Fitting a minibinder to a Clostridioides difficile exonuclease

The binder covers an exposed strand edge and a neighboring patch of hydrophobic and aromatic side chains on a 3'-5' exonuclease from Clostridioides difficile. It has 63 residues, forming one strand and three helices. All structures and outcomes here come from computer modelling, and none was measured in an experiment.

Target sequence: MDNIISVLNDVVFLDIEVSGLDCLNSEILEVGAVKVKDWKIYTYESLIKNKFEVPVEVFSVCKNLDKNDLEIANEIELVEDRLVNFVEDSFIICHDLSLKKKFLEYHMPKLKNKFIDLIELAVILEPYYQDYSSEYLKITLTICNSKVENRAL

Starting binder: MERFREYDADDMIEALKSLRSSRSLVDLRSSAVYRLAFIILEMERNGDDEALEAIREVLEERR

Computed backbone of the complex, before any changes:
Amino acid sequence: MDNIISVLNDVVFLDIEVSGLDCLNSEILEVGAVKVKDWKIYTYESLIKNKFEVPVEVFSVCKNLDKNDLEIANEIELVEDRLVNFVEDSFIICHDLSLKKKFLEYHMPKLKNKFIDLIELAVILEPYYQDYSSEYLKITLTICNSKVENRAL
Amino acid sequence: MERFREYDADDMIEALKSLRSSRSLVDLRSSAVYRLAFIILEMERNGDDEALEAIREVLEERR
Repeated sequence: MDNIISVLNDVVFLDIEVSGLDCLNSEILEVGAVKVKDWKIYTYESLIKNKFEVPVEVFSVCKNLDKNDLEIANEIELVEDRLVNFVEDSFIICHDLSLKKKFLEYHMPKLKNKFIDLIELAVILEPYYQDYSSEYLKITLTICNSKVENRAL
Repeated sequence: MERFREYDADDMIEALKSLRSSRSLVDLRSSAVYRLAFIILEMERNGDDEALEAIREVLEERR
């Protein structure tokens, strides 16, 4: 059989939230990951306890982010181990890779997976979005909005 | 706060078709990365083999 294995078996979709634009002076505050195995979807999400004070404007912009929840969140070292076990040896698909790859490489050096920018897959899939046009538009708008919003975190 | 969750793929695909119908999708951050994952999953369900092959070729090129 030359076509049984799902393409999704080889990838994990990952996103992070950060406290600033410079990985040397900012932290990862949250991770979210999605993978598909045997027609089931597995997700991992975690807040990450900050080691340094998070600028007040981060909580104003990210209304889902609660300072009290960060204070009791797991430390980055534990979350890194969880994430390494979750992703295994898959490709990591990540949005806005030019920024987020730097954060992951600096703050989570145990993640040695190969990264693919989400935009590469979105572009390749564009000719096939005809039946999914509503979701394609949302993806396109999110990509455009994240370029503007990432400078404000 | 830390969460591991497991979903039946068919339930998740149906929830994406109805943006109002599943509270469990509220627990996932609404981002392009998650939405693309779900579109690819629906492509697999529908048998959109040309789209899936295009993705597979990218992965094989990067191995």

Each mutant is compared with the parent, the best design so far. Mutations are always in the binder, and the residues they touch belong to the target.

For binding, is Glu6→Val + Ala51→Gly an upgrade or a downgrade? Strand residue Glu6 lies against target Tyr42 and forms a salt bridge with Lys40; Ala51, in the third helix, touches target Tyr128.

Prediction: A large downgrade. The mutant cannot be placed reliably. Valine cannot form the bridge and glycine tends to loosen helices, but this pair does not separate those effects.

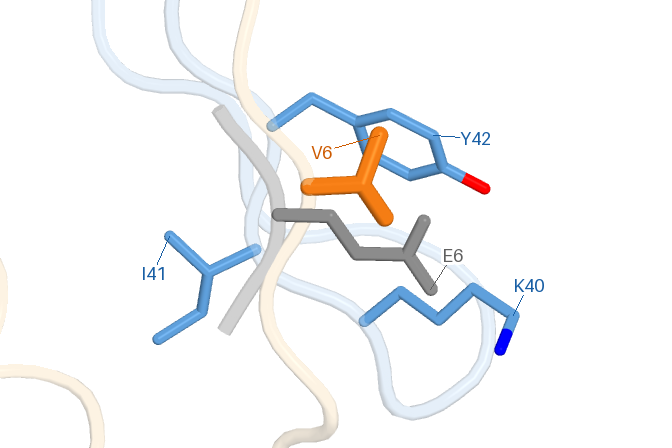
Glu6→Val beside target Lys40 and Tyr42, with the old side chain gray, the new one orange and target residues blue. Only one of the repeated predictions is pictured each time, with dashes for its possible hydrogen bonds; the text follows the consensus of the predictions, so the two can differ.

Gain, loss or no change from Tyr7→Glu + Leu36→Ala? Tyr7 pairs its backbone with target Ile41 and rests on Ile41 and Thr43. Leu36, in the second helix, contacts target Leu118, Leu121 and Ile139.

Prediction: A large loss. No dependable binding position emerges. A charge beside target Ile41 may be costly, though either mutation could contribute.

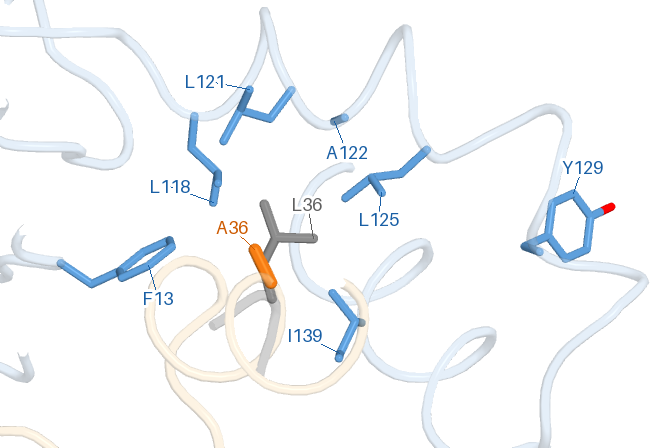
Leu36→Ala near target Leu118, Leu121 and Ile139.

How would you rate Tyr7→Leu + Ile39→Leu + Arg45→Met? Tyr7 covers target Ile41 and Thr43. On the second helix, Ile39 meets target Tyr129, Tyr132, Glu135 and Ile139, and Arg45 lies on target Trp39.

Prediction: Very harmful, most likely. The placement is uncertain. Both mutants replacing Tyr7 fare badly, hinting that its ring matters, although neither changes it alone.

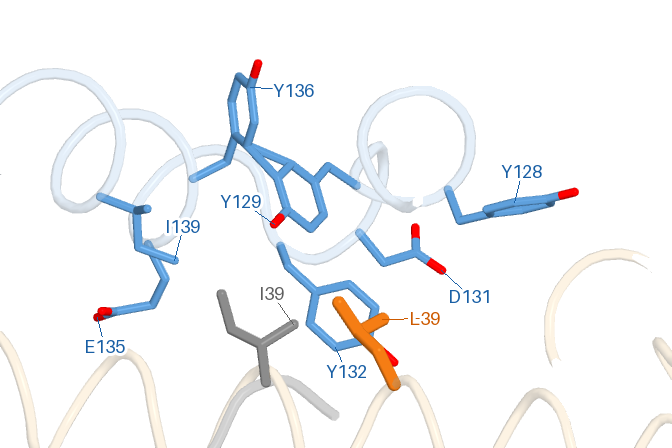
Ile39→Leu near target Tyr129 and Tyr132, with the mutant overlaid on the parent's pose.

Is Leu36→Val + Glu42→His an upgrade or a downgrade? Leu36 reaches target Leu118, Leu121 and Ile139, while Glu42, further along the helix, touches target Tyr132.

Prediction: A large downgrade. There is no trustworthy complex to inspect. Valine's branching suits helices poorly, but the histidine could equally be responsible.

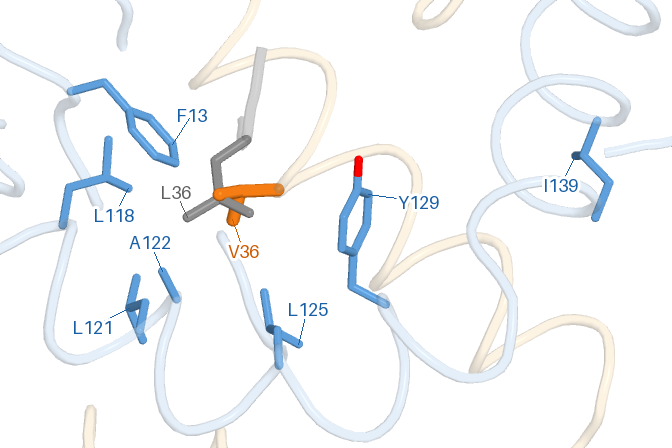
Leu36→Val near target Leu118, Leu121 and Ile139.

Gain, loss or no change from Glu6→Val + Leu36→Ala? Glu6 contacts target Lys40 and Tyr42, and Leu36 sits against target Leu118, Leu121 and Ile139.

Prediction: Gain, and this mutant becomes the parent. Val6 keeps both neighbors without the salt bridge, and Ala36 touches only target Leu118. The binder shifts, bringing its Ile39 and Asp48 to target Tyr128 and hydrogen bonding its Glu44 to the target Leu8 backbone. Valine suits strands and alanine suits helices, which may help. Their earlier poor showings probably reflect their partners, Ala51→Gly and Tyr7→Glu.

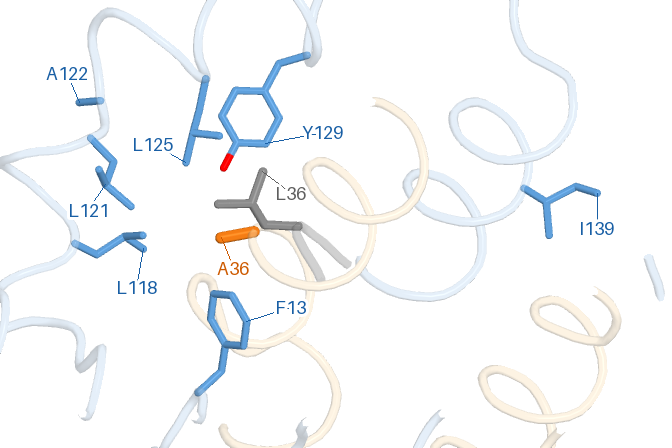
Leu36→Ala near target Phe13, Leu118 and Leu121.

How would you rate Asp27→Thr + Glu53→Asp? Loop residue Asp27 sits near the like-charged target Glu17, and Glu53, in the third helix, grazes target Ile5.

Prediction: Harmful, most likely. Thr27 escapes the repulsion and touches target Asp15 and Ile16, but Asp53 has no lasting contact, and binder Asp49 and Leu52 leave target Ile5. Aspartate may unsettle that helix.

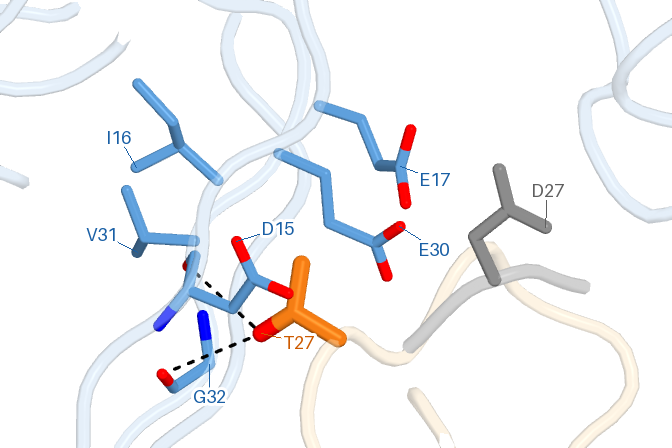
Asp27→Thr near target Asp15, Ile16 and Glu17, with the parent overlaid on the new pose.

Is Leu19→Tyr + Phe38→His + Glu42→Asp an upgrade or a downgrade? Leu19, in the first helix, brushes target Thr43. In the second, Phe38 brushes target Ile41 and Glu42 rests on target Tyr136.

Prediction: A large downgrade. Tyr19 finds no partner, His38 skims target Tyr136 and Asp42 stays against it. The binder shifts, and its Ile40 leaves target Leu125. Lightly touching residues may matter by supporting the binder's fold.

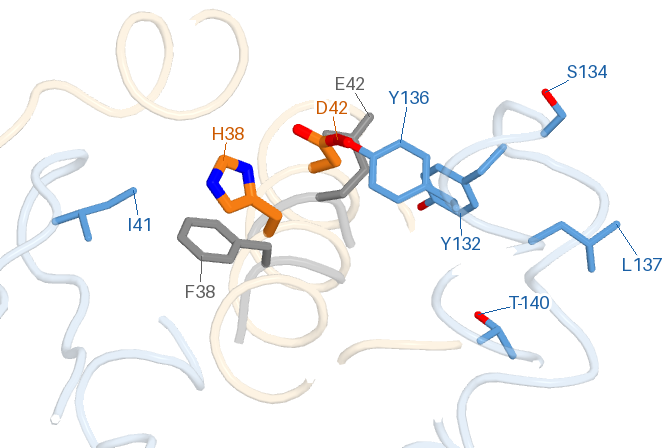
Glu42→Asp + Phe38→His near target Ile41 and Tyr136.

Gain, loss or no change from Ser24→Asp + Val26→Gly + Arg35→Ser? Ser24, in the first helix, grazes target Glu30, loop residue Val26 has no regular partner, and Arg35, in the second helix, lies on target Tyr129.

Prediction: Loss. Asp24 and Gly26 hold no contacts, and Ser35 touches target Leu118 instead. Binder Ala37 slips off target Phe13. An added acid near target Glu30 or a floppier loop could be the cause.

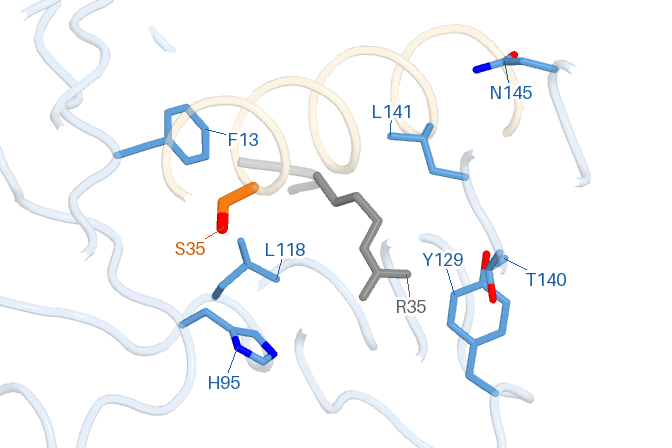
Arg35→Ser near target Leu118 and Tyr129.

How would you rate Phe4→Leu + Asp8→Glu + Leu28→Pro? On the strand, Phe4 contacts target Tyr44 and Arg82, and Asp8 just reaches target Trp39. Leu28, early in the second helix, touches target Gly32.

Prediction: Beneficial, most likely, and this is the new parent. Leu4 nestles against target Tyr44 and Phe86, Glu8 forms a salt bridge with target Lys40, and Pro28 has no steady contact. In the shifted complex, binder Tyr7 regains target Thr43. Glutamate's longer reach plausibly restores the charge pairing given up at position 6, but the mutations share the credit.

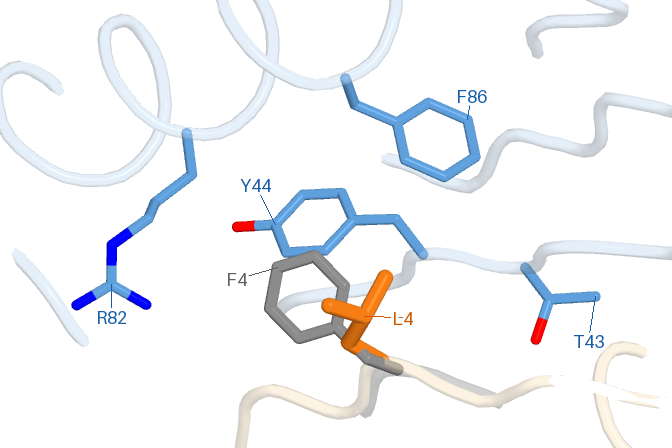
Phe4→Leu near target Tyr44, Arg82 and Phe86.

Is Met1→His + Ala54→Arg an upgrade or a downgrade? Met1 pairs its backbone with target Leu47, and Ala54, in the third helix, touches target Ile124.

Prediction: A large downgrade. Both contacts survive and His1 adds a backbone hydrogen bond to target Ser46, yet the binder moves, pulling its Met12 and Leu19 off the target's strand. Arginine may be too bulky beside target Ile124.

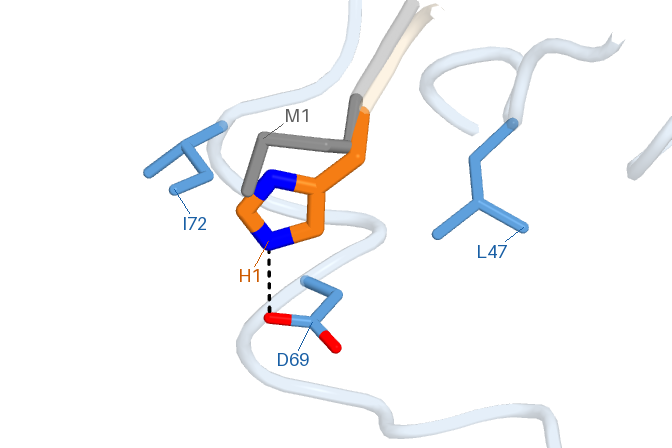
Met1→His near target Leu47.

Gain, loss or no change from Glu2→Asp + Arg23→Lys + Arg62→Ala? These strand, first-helix and third-helix residues form salt bridges with target Arg82, Glu30 and Glu120, respectively. Glu2 also hydrogen bonds to target Asn74.

Prediction: A large loss. Asp2 keeps its bridge but trades target Asn74 for a hydrogen bond to Tyr44. Lys23 and Ala62 both lose their bridges, a plausible cause. Keeping the charge at position 23 does not preserve the contact.

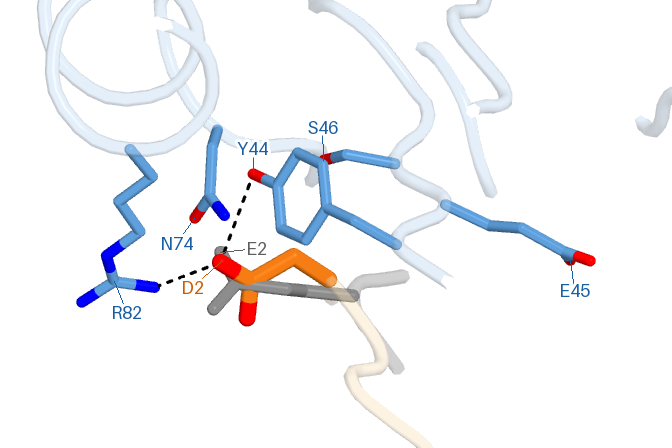
Glu2→Asp near target Tyr44, Asn74 and Arg82.

How would you rate Ser22→Pro + Glu44→Trp + Ala51→Phe? Ser22, in the first helix, skims target Asn64. Glu44, in the second, hydrogen bonds to the target Leu8 backbone, and Ala51 touches target Tyr128.

Prediction: Very harmful, most likely. Pro22 loses contact, Trp44 moves to target Ile4 and Phe51 to target Leu125. The large rings may displace the binder, and tryptophan cannot accept glutamate's hydrogen bond. Proline could also distort its helix.

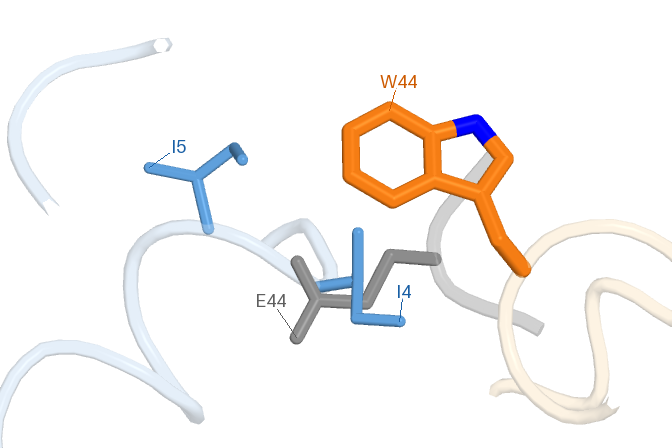
Glu44→Trp near target Ile4 and Ile5, with the parent overlaid on the new pose.

Is Asp27→Glu + Ala32→Asn an upgrade or a downgrade? Asp27 now has no consistent partner, and Ala32, in the second helix, lightly touches target Leu118.

Prediction: A downgrade. Glu27 remains unpaired, Asn32 hydrogen bonds to target Ser146, and binder Tyr34 stops resting on target Gly32. These small differences do not clearly explain the result.

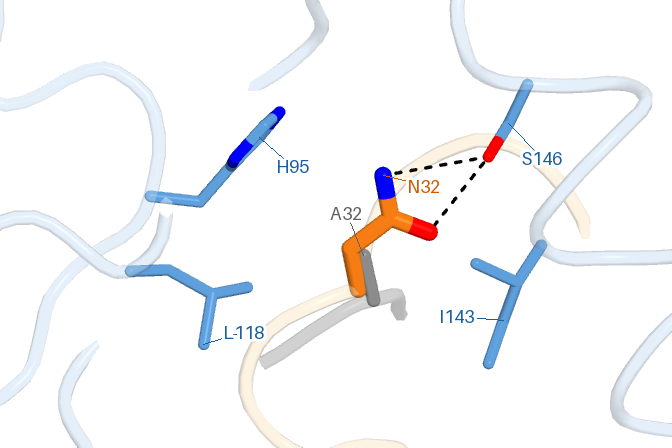
Ala32→Asn near target Leu118 and Ser146.

Gain, loss or no change from Arg56→Ala + Val58→Phe? In the third helix, Arg56 forms a salt bridge with target Asp10 and a hydrogen bond to the Ser6 backbone. Val58 contacts target Leu121.

Prediction: A large loss. Ala56 gives up both bonds and touches target Ile4, while Phe58 spreads across target Ile116, Glu120 and Leu121. The binder shifts, and its Ala9 no longer rests on target Trp39. Extra packing apparently cannot offset the lost polar anchor, or itself crowds the fit.

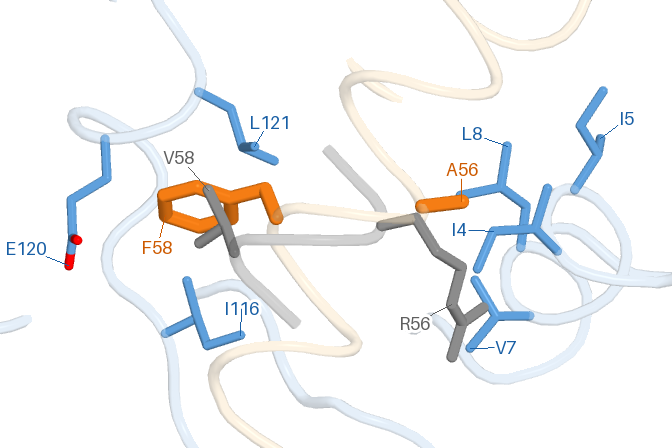
Val58→Phe + Arg56→Ala near target Ile4, Ile116, Glu120 and Leu121.

How would you rate Tyr34→Arg + Phe38→Leu + Glu44→Val, all in the second helix? Tyr34 covers target Phe13, Asp15, Gly32 and Val34 and hydrogen bonds to the Gly32 backbone. Phe38 touches target Leu137, and Glu44 bonds to the target Leu8 backbone.

Prediction: Very harmful, most likely. No credible arrangement is found. Removing aromatic packing and a hydrogen bond acceptor together probably costs too much.

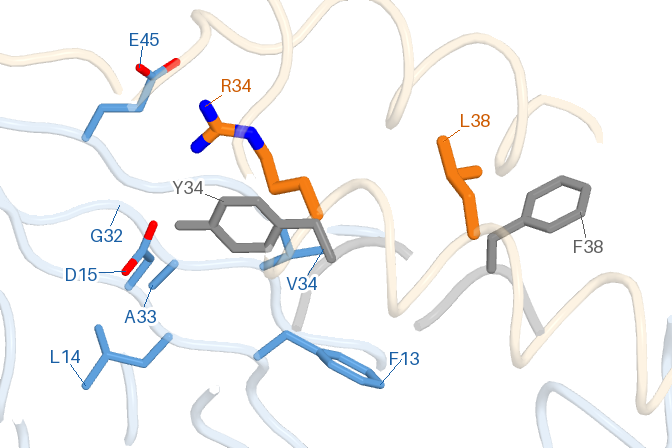
Tyr34→Arg + Phe38→Leu near target Phe13, Asp15, Gly32 and Val34.

Is Ser21→Asp + Tyr34→Trp + Asp49→Ser an upgrade or a downgrade? Ser21, in the first helix, has no stable contact, and Asp49, in the third, grazes target Ile4. Tyr34 sits among target Phe13, Asp15, Gly32 and Val34.

Prediction: A downgrade. Asp21 and Ser49 have no partners, and Trp34 retains only target Val34, losing the hydrogen bond to Gly32. The site seems to suit tyrosine's size and hydroxyl, though the other mutations may contribute.

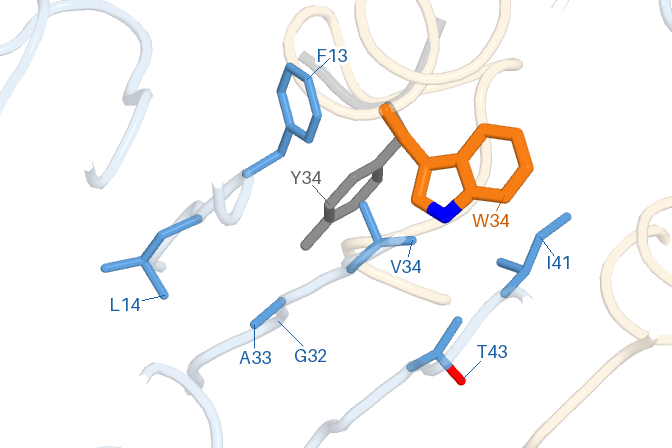
Tyr34→Trp near target Phe13, Gly32 and Val34.

Gain, loss or no change from Met1→Gln + Glu8→Ser + Val26→Glu? Met1 pairs with the target Leu47 backbone, Glu8 bridges to target Lys40, and Val26 now rests on target Val61 and Cys62.

Prediction: A large loss. The binder's position is unresolved. Serine cannot keep the salt bridge, and glutamate puts charge against a nonpolar patch; either could matter.

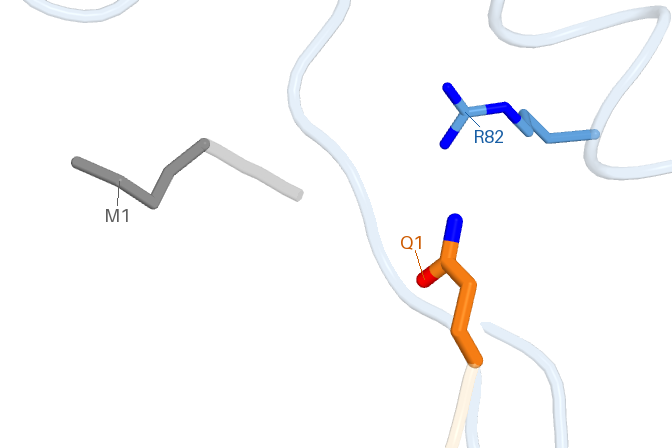
Met1→Gln near target Arg82, with the mutant overlaid on the parent's pose.

The best design carries Phe4→Leu + Glu6→Val + Asp8→Glu + Leu28→Pro + Leu36→Ala. It is predicted to bind far better than the start, with a confidently modelled interface.

Final binder: MERLRVYEADDMIEALKSLRSSRSLVDPRSSAVYRAAFIILEMERNGDDEALEAIREVLEERR

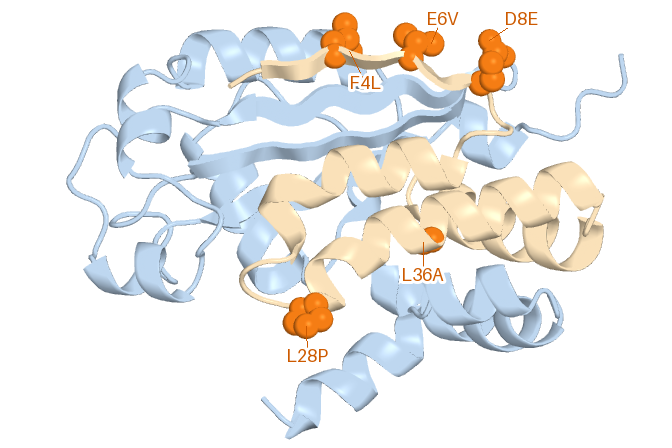
The final complex, with the target pale blue, the binder pale orange and side chains that differ from the start as orange spheres.

The predictions favor a binder strand that pairs with the target's edge from Trp39 to Leu47, with hydrophobic side chains at binder positions 4 and 6 and tyrosine at 7. They favor a second helix offering Tyr34 to target Gly32, small residues at 36 and 37 to target Phe13, and Ile40 and Leu41 to target Leu8. Along the third helix, compact nonpolar residues at 51, 54 and 58 suit target Tyr128, Ile124 and Leu121.

Around this core, the preferred design has long charged side chains: binder Glu2 and Glu8 meet target Arg82 and Lys40, binder Arg23, Arg56 and Arg62 meet target Glu30, Asp10 and Glu120, and binder Glu44 reaches the target Leu8 backbone. The predictions discourage stripping these anchors, replacing either tyrosine, or adding bulk to the third helix's contact face. Because every mutant combines mutations, each preference is an inference.